# A minibinder for a loop-rich face of a fungal barrel protein

The target, a stress-response A/B barrel domain-containing protein from Piloderma croceum, posed a problem of mixed chemistry. Its site combined proline-rich loops and a tryptophan with neighbouring side chains of opposite charge, so a binder had to cover nonpolar surface while accommodating polar groups.

Target sequence: MSQPVNHIVWFKYKDGVDEPTRQSIFDAFLKLKEACILKEAFEGLPVTNLPYIWDIRAGHQSSKEPIAADIDDVFIVIFPTEQHRDYYVQVDDAHANFVKEYMVGKVDALVADFENADAPPSQESRKCGG

Starting binder, 91 residues: SKNYISEDILEALEQAIEELIEIISESDDPEAKETVDYLKKLLKAVKAKDRKEIKKLLREIPKKVFVYIRDLAPDYPAAYDFYLLMLAVLQ

A model of the two together, with the target as the first chain:
Amino acid sequence: MSQPVNHIVWFKYKDGVDEPTRQSIFDAFLKLKEACILKEAFEGLPVTNLPYIWDIRAGHQSSKEPIAADIDDVFIVIFPTEQHRDYYVQVDDAHANFVKEYMVGKVDALVADFENADAPPSQESRKCGG
Amino acid sequence: SKNYISEDILEALEQAIEELIEIISESDDPEAKETVDYLKKLLKAVKAKDRKEIKKLLREIPKKVFVYIRDLAPDYPAAYDFYLLMLAVLQ
């Protein structure tokens, strides 16, 4: 029934966004781990008034490969369940404020969400290139 | 109330709490000691099947205790299990 969700976010900063501003955005993203709180009932989640993000891992793009994505920073947000990921996207005011104050006009983002491989169907059903 | 704690949830909660106490008791951090004290109180209520006290203790979990347990979850399945069981009890 429940599995953690890995929510991957890639940031490409718009032209003119200087390094101090990039650092402030990066730091503000990491603070969401504590700022995102279950304050409203949602999809079977109770109100706890506790932080619900399991972990945020983040860093600067450092791949030297020719196929490396043209991105600046990467964030991995780990949610306990898909309902928590949905709450984050649809309800959480700390997340909504972060988007408004730090991303709009400053950052282009890509997102990918997945559950760990040990939960999916067999390896054969997920072959890429095959 | 209408959402009682099943025997299966009580058994799972007892197991997760016992594992967490074992893991955390190796630490001398003040937060670790506070967390163990809380978990021992909760474990007593779980072993007694005192559903009212279990719900009260979980609803009143101190934030510092909760965060300490949360931060174990990447490395210790018992911490993740504890969180899901807390949600089920509080649902």

All structures and outcomes here were computed, and none was checked by experiment.

Helix 4 of the binder lay against the target's K33, E34, L50 and P51, while helix 5 reached its P4, P46, W54, P80 and H84. Each mutant was made from, and compared with, the best design so far, called the parent. Replacement positions always refer to the binder.

## The patch around the target's L50 and P51

The first replacement, F to W at position 66, left predicted affinity about as it was. In helix 4, phenylalanine had rested on the target's L50 and P51. Tryptophan touched L50 and W54 and used its ring NH to hydrogen-bond to the P51 backbone, but the binder's K63 lost L50, perhaps offsetting the gain. The starting design remained the parent.

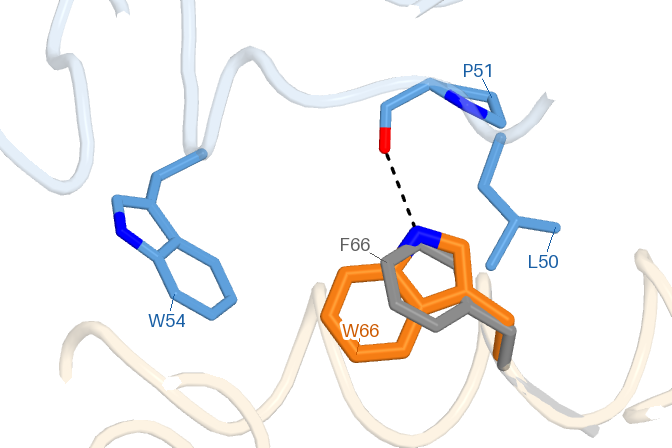
F to W at position 66 beside the target's L50, P51 and W54, with the old side chain gray, the new one orange and target residues blue. Here and below, any dashes link polar atoms that lie close in one sampled model; some don't hold up in repeat predictions, and the text doesn't count them.

Predicted affinity went up for the mutant combining I to L at position 61 with F to W at position 66. Tryptophan behaved as before, and K63 again lost L50. In the loop, however, leucine settled onto the target's L50, which isoleucine had only grazed, and the binder's M86 joined it. Since tryptophan alone had been neutral, leucine apparently made the difference in this background, perhaps because its branching suited the patch. Both replacements were carried forward.

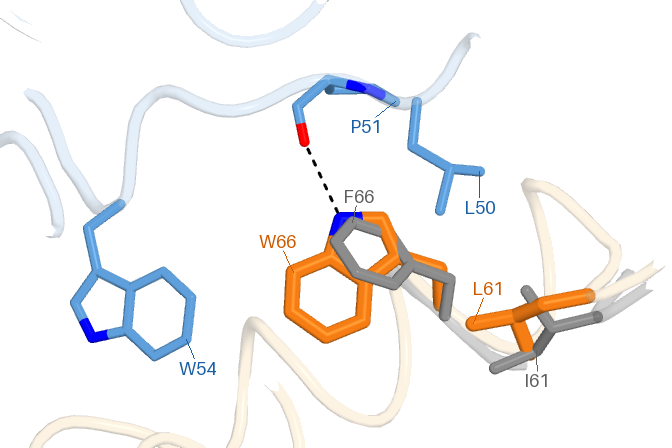
I to L at position 61 and F to W at position 66, with the target's L50, P51 and W54.

R to W at position 70, with L to T at position 90, was likely to be very detrimental to binding. The helix 4 arginine had formed a salt bridge with the target's E34 and leaned on K33 and W54, while the helix 5 leucine had covered P46. The mutant could not be placed reliably, so neither replacement could be blamed individually, and the parent stood.

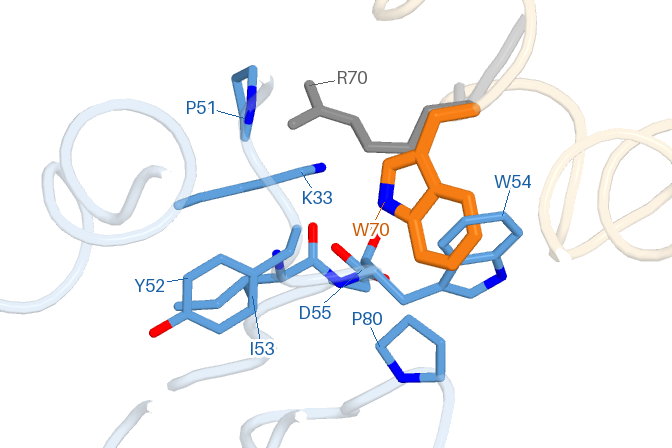
R to W at position 70, overlaid on the parent's pose, near the target's K33, P51 and W54.

For L to M at position 61 with W to G at position 66, the model expected binding to fall sharply. Methionine only brushed the target's L50, and glycine gave up the tryptophan's packing and hydrogen bond. The binder's V67 gained contact with the target's P51, but was presumably a poor substitute for a large ring. The pair was discarded.

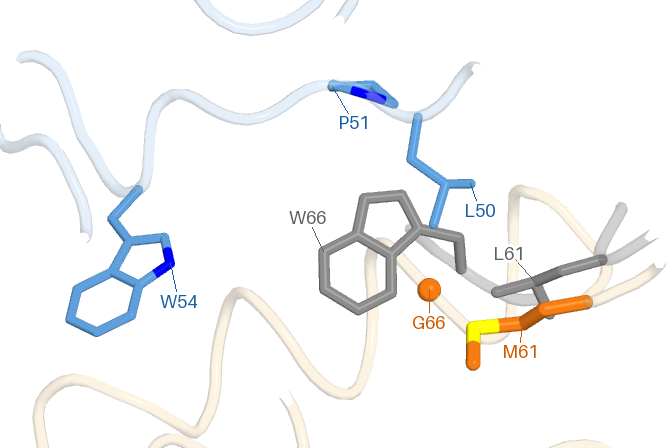
L to M at position 61 and W to G at position 66, beside the target's L50, P51 and W54.

Next, K to T at position 63 with L to M at position 84 raised predicted binding. Threonine in helix 4 kept the lysine's contact with the target's P51, and methionine in helix 5 lay on the target's T81, whereas leucine had touched S2. Meanwhile the binder's L61 lost its packing on L50, and its Q91 lost packing on G44. These contacts did not clearly explain the gain or assign it to either replacement. This mutant became the parent.

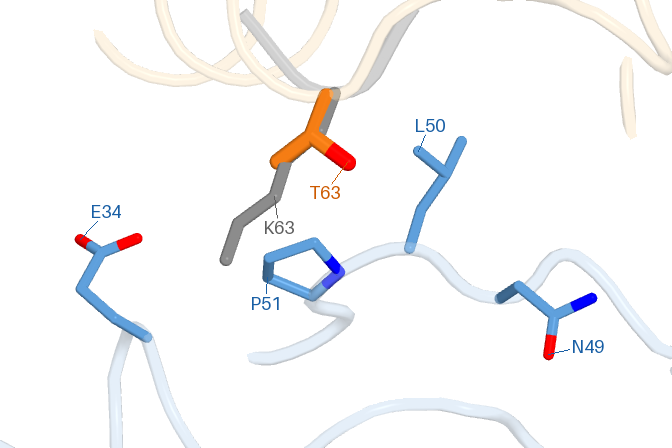
K to T at position 63, with the target's E34, N49, L50 and P51.

## The rim at the target's K33 and E34, and the face of helix 5

R to H at position 70, together with Y to I at position 83, greatly weakened predicted affinity. In this parent, R70 also hydrogen-bonded to the backbone of the target's K33. The binder's Y83 lay against the target's W54, P80 and H84 and hydrogen-bonded to that histidine. No dependable pose emerged, and the mutant was dropped. Histidine lacks arginine's reach and isoleucine lacks tyrosine's ring and hydroxyl, so either could have mattered.

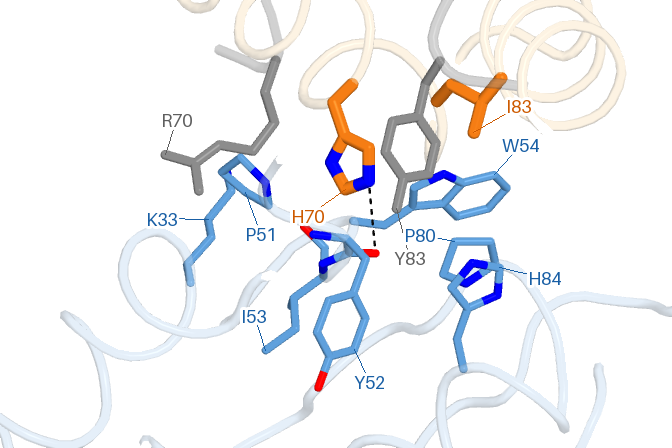
R to H at position 70 and Y to I at position 83, near the target's K33, W54, P80 and H84.

Predicted affinity plunged with R to P at position 70 and L to R at position 90. The mutant had no trustworthy placement and was set aside. Proline could not replace the salt bridge to the target's E34 and may have distorted helix 4, while arginine brought charge to a position that had faced the target's nonpolar P46.

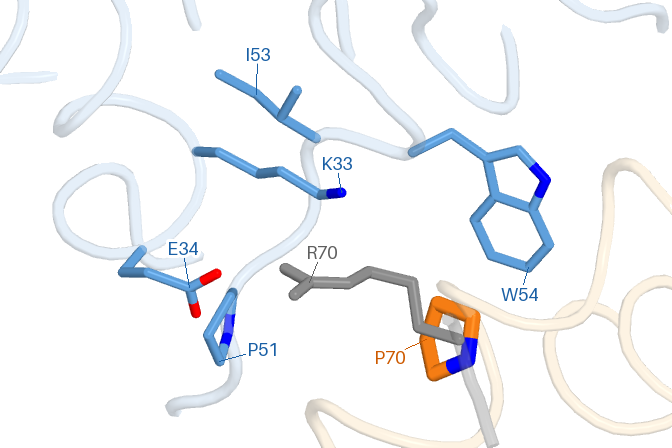
R to P at position 70, superposed on the parent's pose, near the target's K33, E34 and W54.

P to F at position 74 with L to N at position 90 was likely to harm binding severely. The loop proline had made no lasting contact, whereas phenylalanine reached the target's W54, D55 and I78. Asparagine still touched P46, and the binder's L61 regained L50 as M86 lost it. Losing proline's rigidity, or putting an amide against a nonpolar ring, may have outweighed the added packing. Neither replacement was kept.

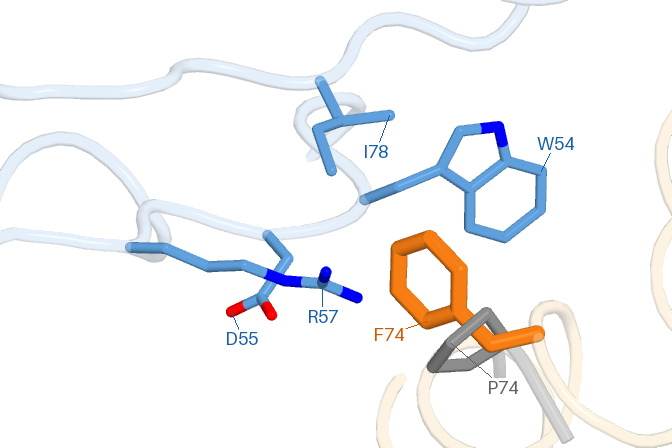
P to F at position 74, with the target's W54, D55, R57 and I78.

For R to M at position 70 with Q to R at position 91, the model expected a steep fall in binding. Methionine lay along the target's Y52, I53 and W54, giving up K33 and the E34 salt bridge. The terminal arginine preserved glutamine's hydrogen bond to the target's G44 backbone, and the binder's M86 left L50. The contacts pointed toward position 70, though the pairing left that unproven. The parent was retained.

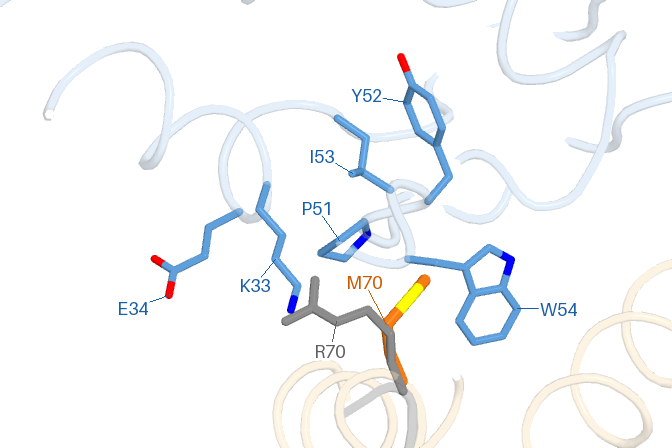
R to M at position 70, among the target's K33, E34, Y52, I53 and W54.

R to D at position 70 with L to K at position 90 lowered predicted binding drastically, and was not adopted. Arginine had sat close to the like charge of the target's K33, so an acid might have seemed attractive. But aspartate is short and could repel E34, and lysine put a charge where leucine had met P46. Without a credible pose, both explanations remained inferences.

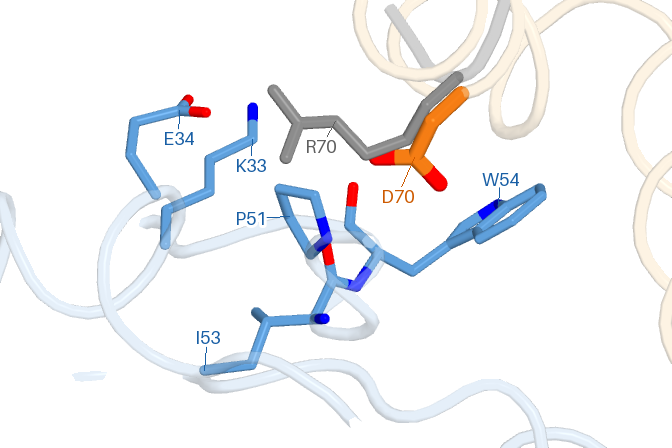
R to D at position 70, laid onto the parent's pose, near the target's K33, E34 and W54.

L to A at position 61 with R to G at position 70 also weakened predicted affinity greatly, leaving the pose uncertain and the parent in place. L61 only skimmed the target's L50 in this parent, so the likelier cost was glycine, which removed the side chain serving K33, E34 and W54 and tends to destabilize helices.

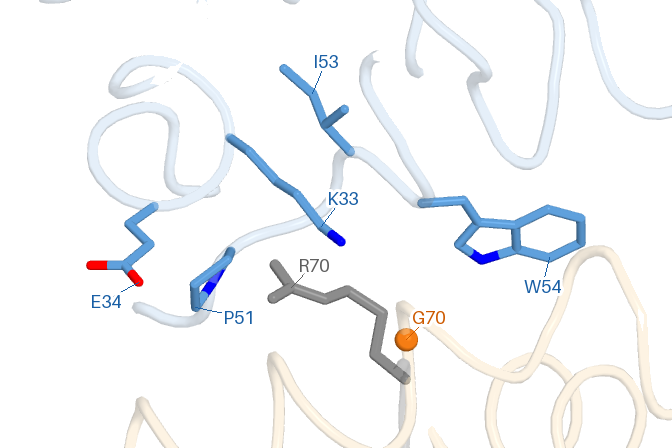
R to G at position 70, with the target's K33, E34 and W54.

Predicted affinity went far down for Y to E at position 83 with L to I at position 90. The mutant could not be positioned with confidence and was discarded. Isoleucine kept the nonpolar character that had faced the target's P46, though not leucine's shape. Glutamate was the more drastic change, offering a charge where a ring had covered the target's W54, P80 and H84.

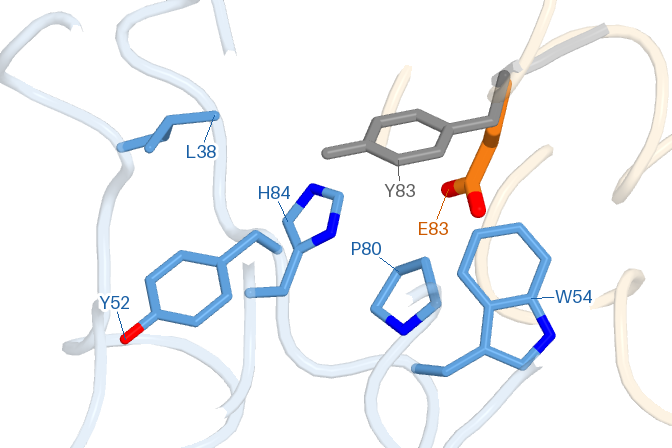
Y to E at position 83, overlaid on the parent's pose, near the target's W54, P80 and H84.

Y to I at position 83 with L to Y at position 87 was likely to be strongly detrimental, and the parent stayed. The pair removed the hydrogen bond to the target's H84 and put a bulkier ring where leucine had rested on P46. No reliable pose was found. A tyrosine one helical turn along apparently could not make up for the original.

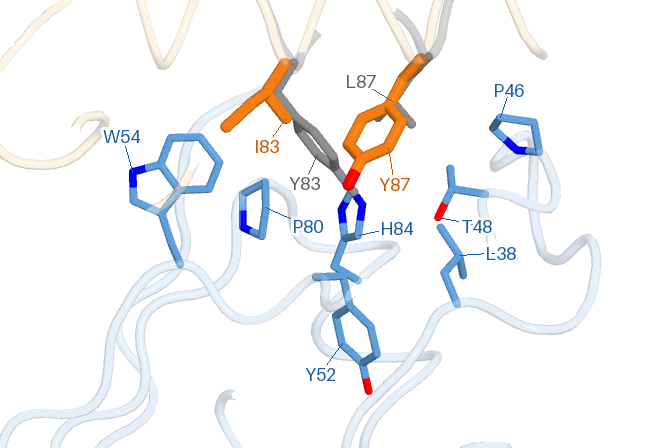
Y to I at position 83 and L to Y at position 87, superposed on the parent's pose, near the target's P46, W54, P80 and H84.

For R to L at position 70 with Y to F at position 80, the model expected binding to drop heavily. The binder's Y80 had touched the target's P4, W54 and P80 and hydrogen-bonded to the P80 backbone. Phenylalanine kept the ring without the hydroxyl, and leucine could not pair with E34. The pose was unresolved, so these losses could not be weighed separately. The mutant was dropped.

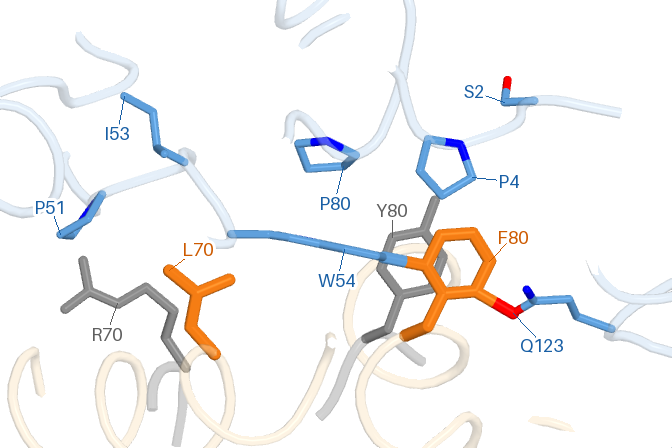
R to L at position 70 and Y to F at position 80, near the target's P4, P51, W54 and P80.

## The margins of the target's P51 and W54

On its own, V to Y at position 67 lowered predicted binding sharply. The helix 4 valine had hardly reached the target's E34 and P51. Tyrosine pressed on both and hydrogen-bonded to E34, while the binder's T63 lost P51. The large ring may have crowded its neighbours, though the contacts alone did not account for so large a loss. Valine stayed.

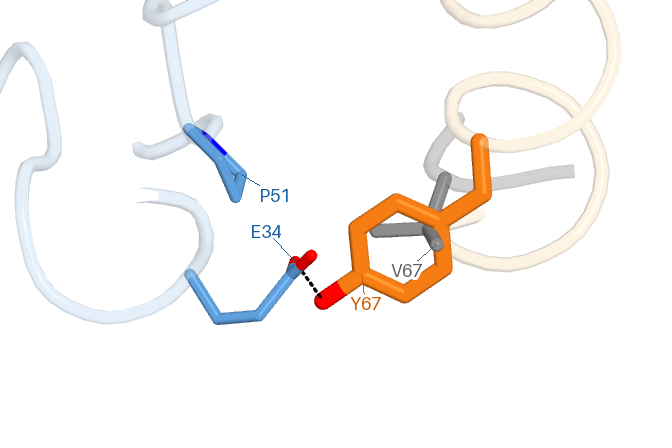
V to Y at position 67, beside the target's E34 and P51.

A to T at position 79 improved predicted affinity. Alanine in helix 5 had just grazed the target's W54, whereas threonine packed against it, and the binder's L61 returned to L50. A slightly larger side chain probably filled spare room beside the indole ring. This mutant became the parent.

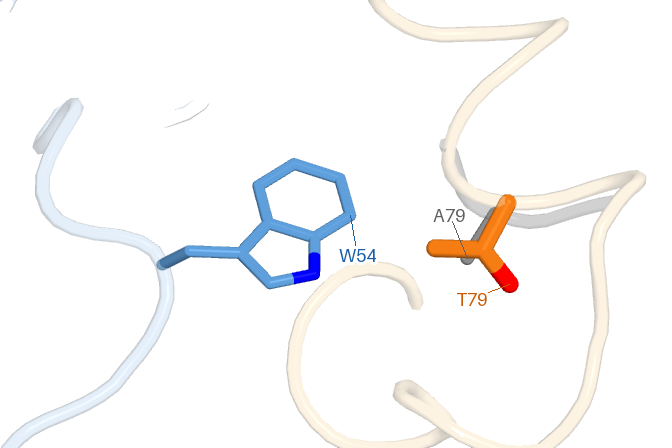
A to T at position 79, beside the target's W54.

Predicted affinity stayed about the same for A to Q at position 73. The loop alanine had touched the target's W54, and glutamine made no persistent contact, suggesting that this touch contributed little. The parent was kept.

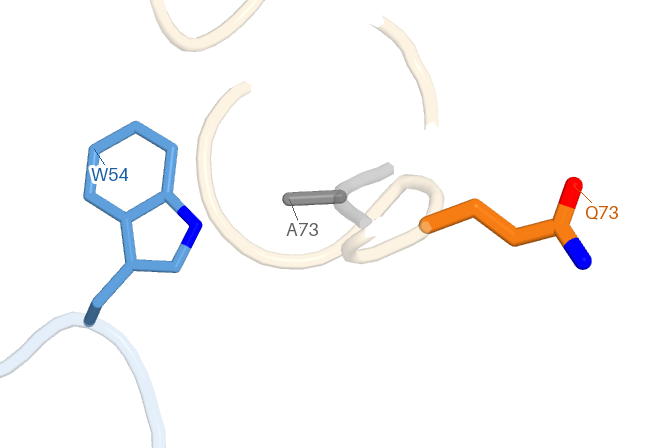
A to Q at position 73, near the target's W54.

## The interface as a whole

The best design carried L61, T63, W66, T79 and M84 as its replacements. Its predicted binding was far better than that of the starting design, and its interface was modelled with confidence.

Final sequence: SKNYISEDILEALEQAIEELIEIISESDDPEAKETVDYLKKLLKAVKAKDRKEIKKLLRELPTKVWVYIRDLAPDYPATYDFYMLMLAVLQ

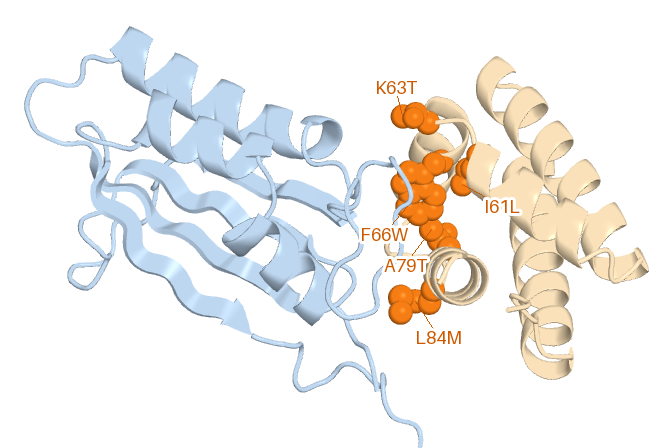
The final complex, with the target pale blue, the binder pale orange and side chains differing from the start as orange spheres.

The predictions favored close nonpolar packing, supported by a few well-placed polar groups. Around the target's L50 and P51, that meant leucine at binder position 61, a large aromatic at 66 and modest side chains at 63 and 67, with M86 alongside. The target's W54 was best served by threonine at 79, next to tyrosines at 80 and 83 that combined ring packing with hydrogen bonds to the target's P80 backbone and H84. Binder leucines 87 and 90 covered the target's P46, and M84 met its T81.

At the charged rim, the predictions favored the binder's R70 paired with the target's E34, and its D71 with K33. Every mutant that replaced R70, Y83 or L90 fared far worse, although each carried a second replacement. The models therefore argued against disturbing those residues, stripping the side chain from position 66 or putting a bulky ring at 67, even where a replacement offered new contacts.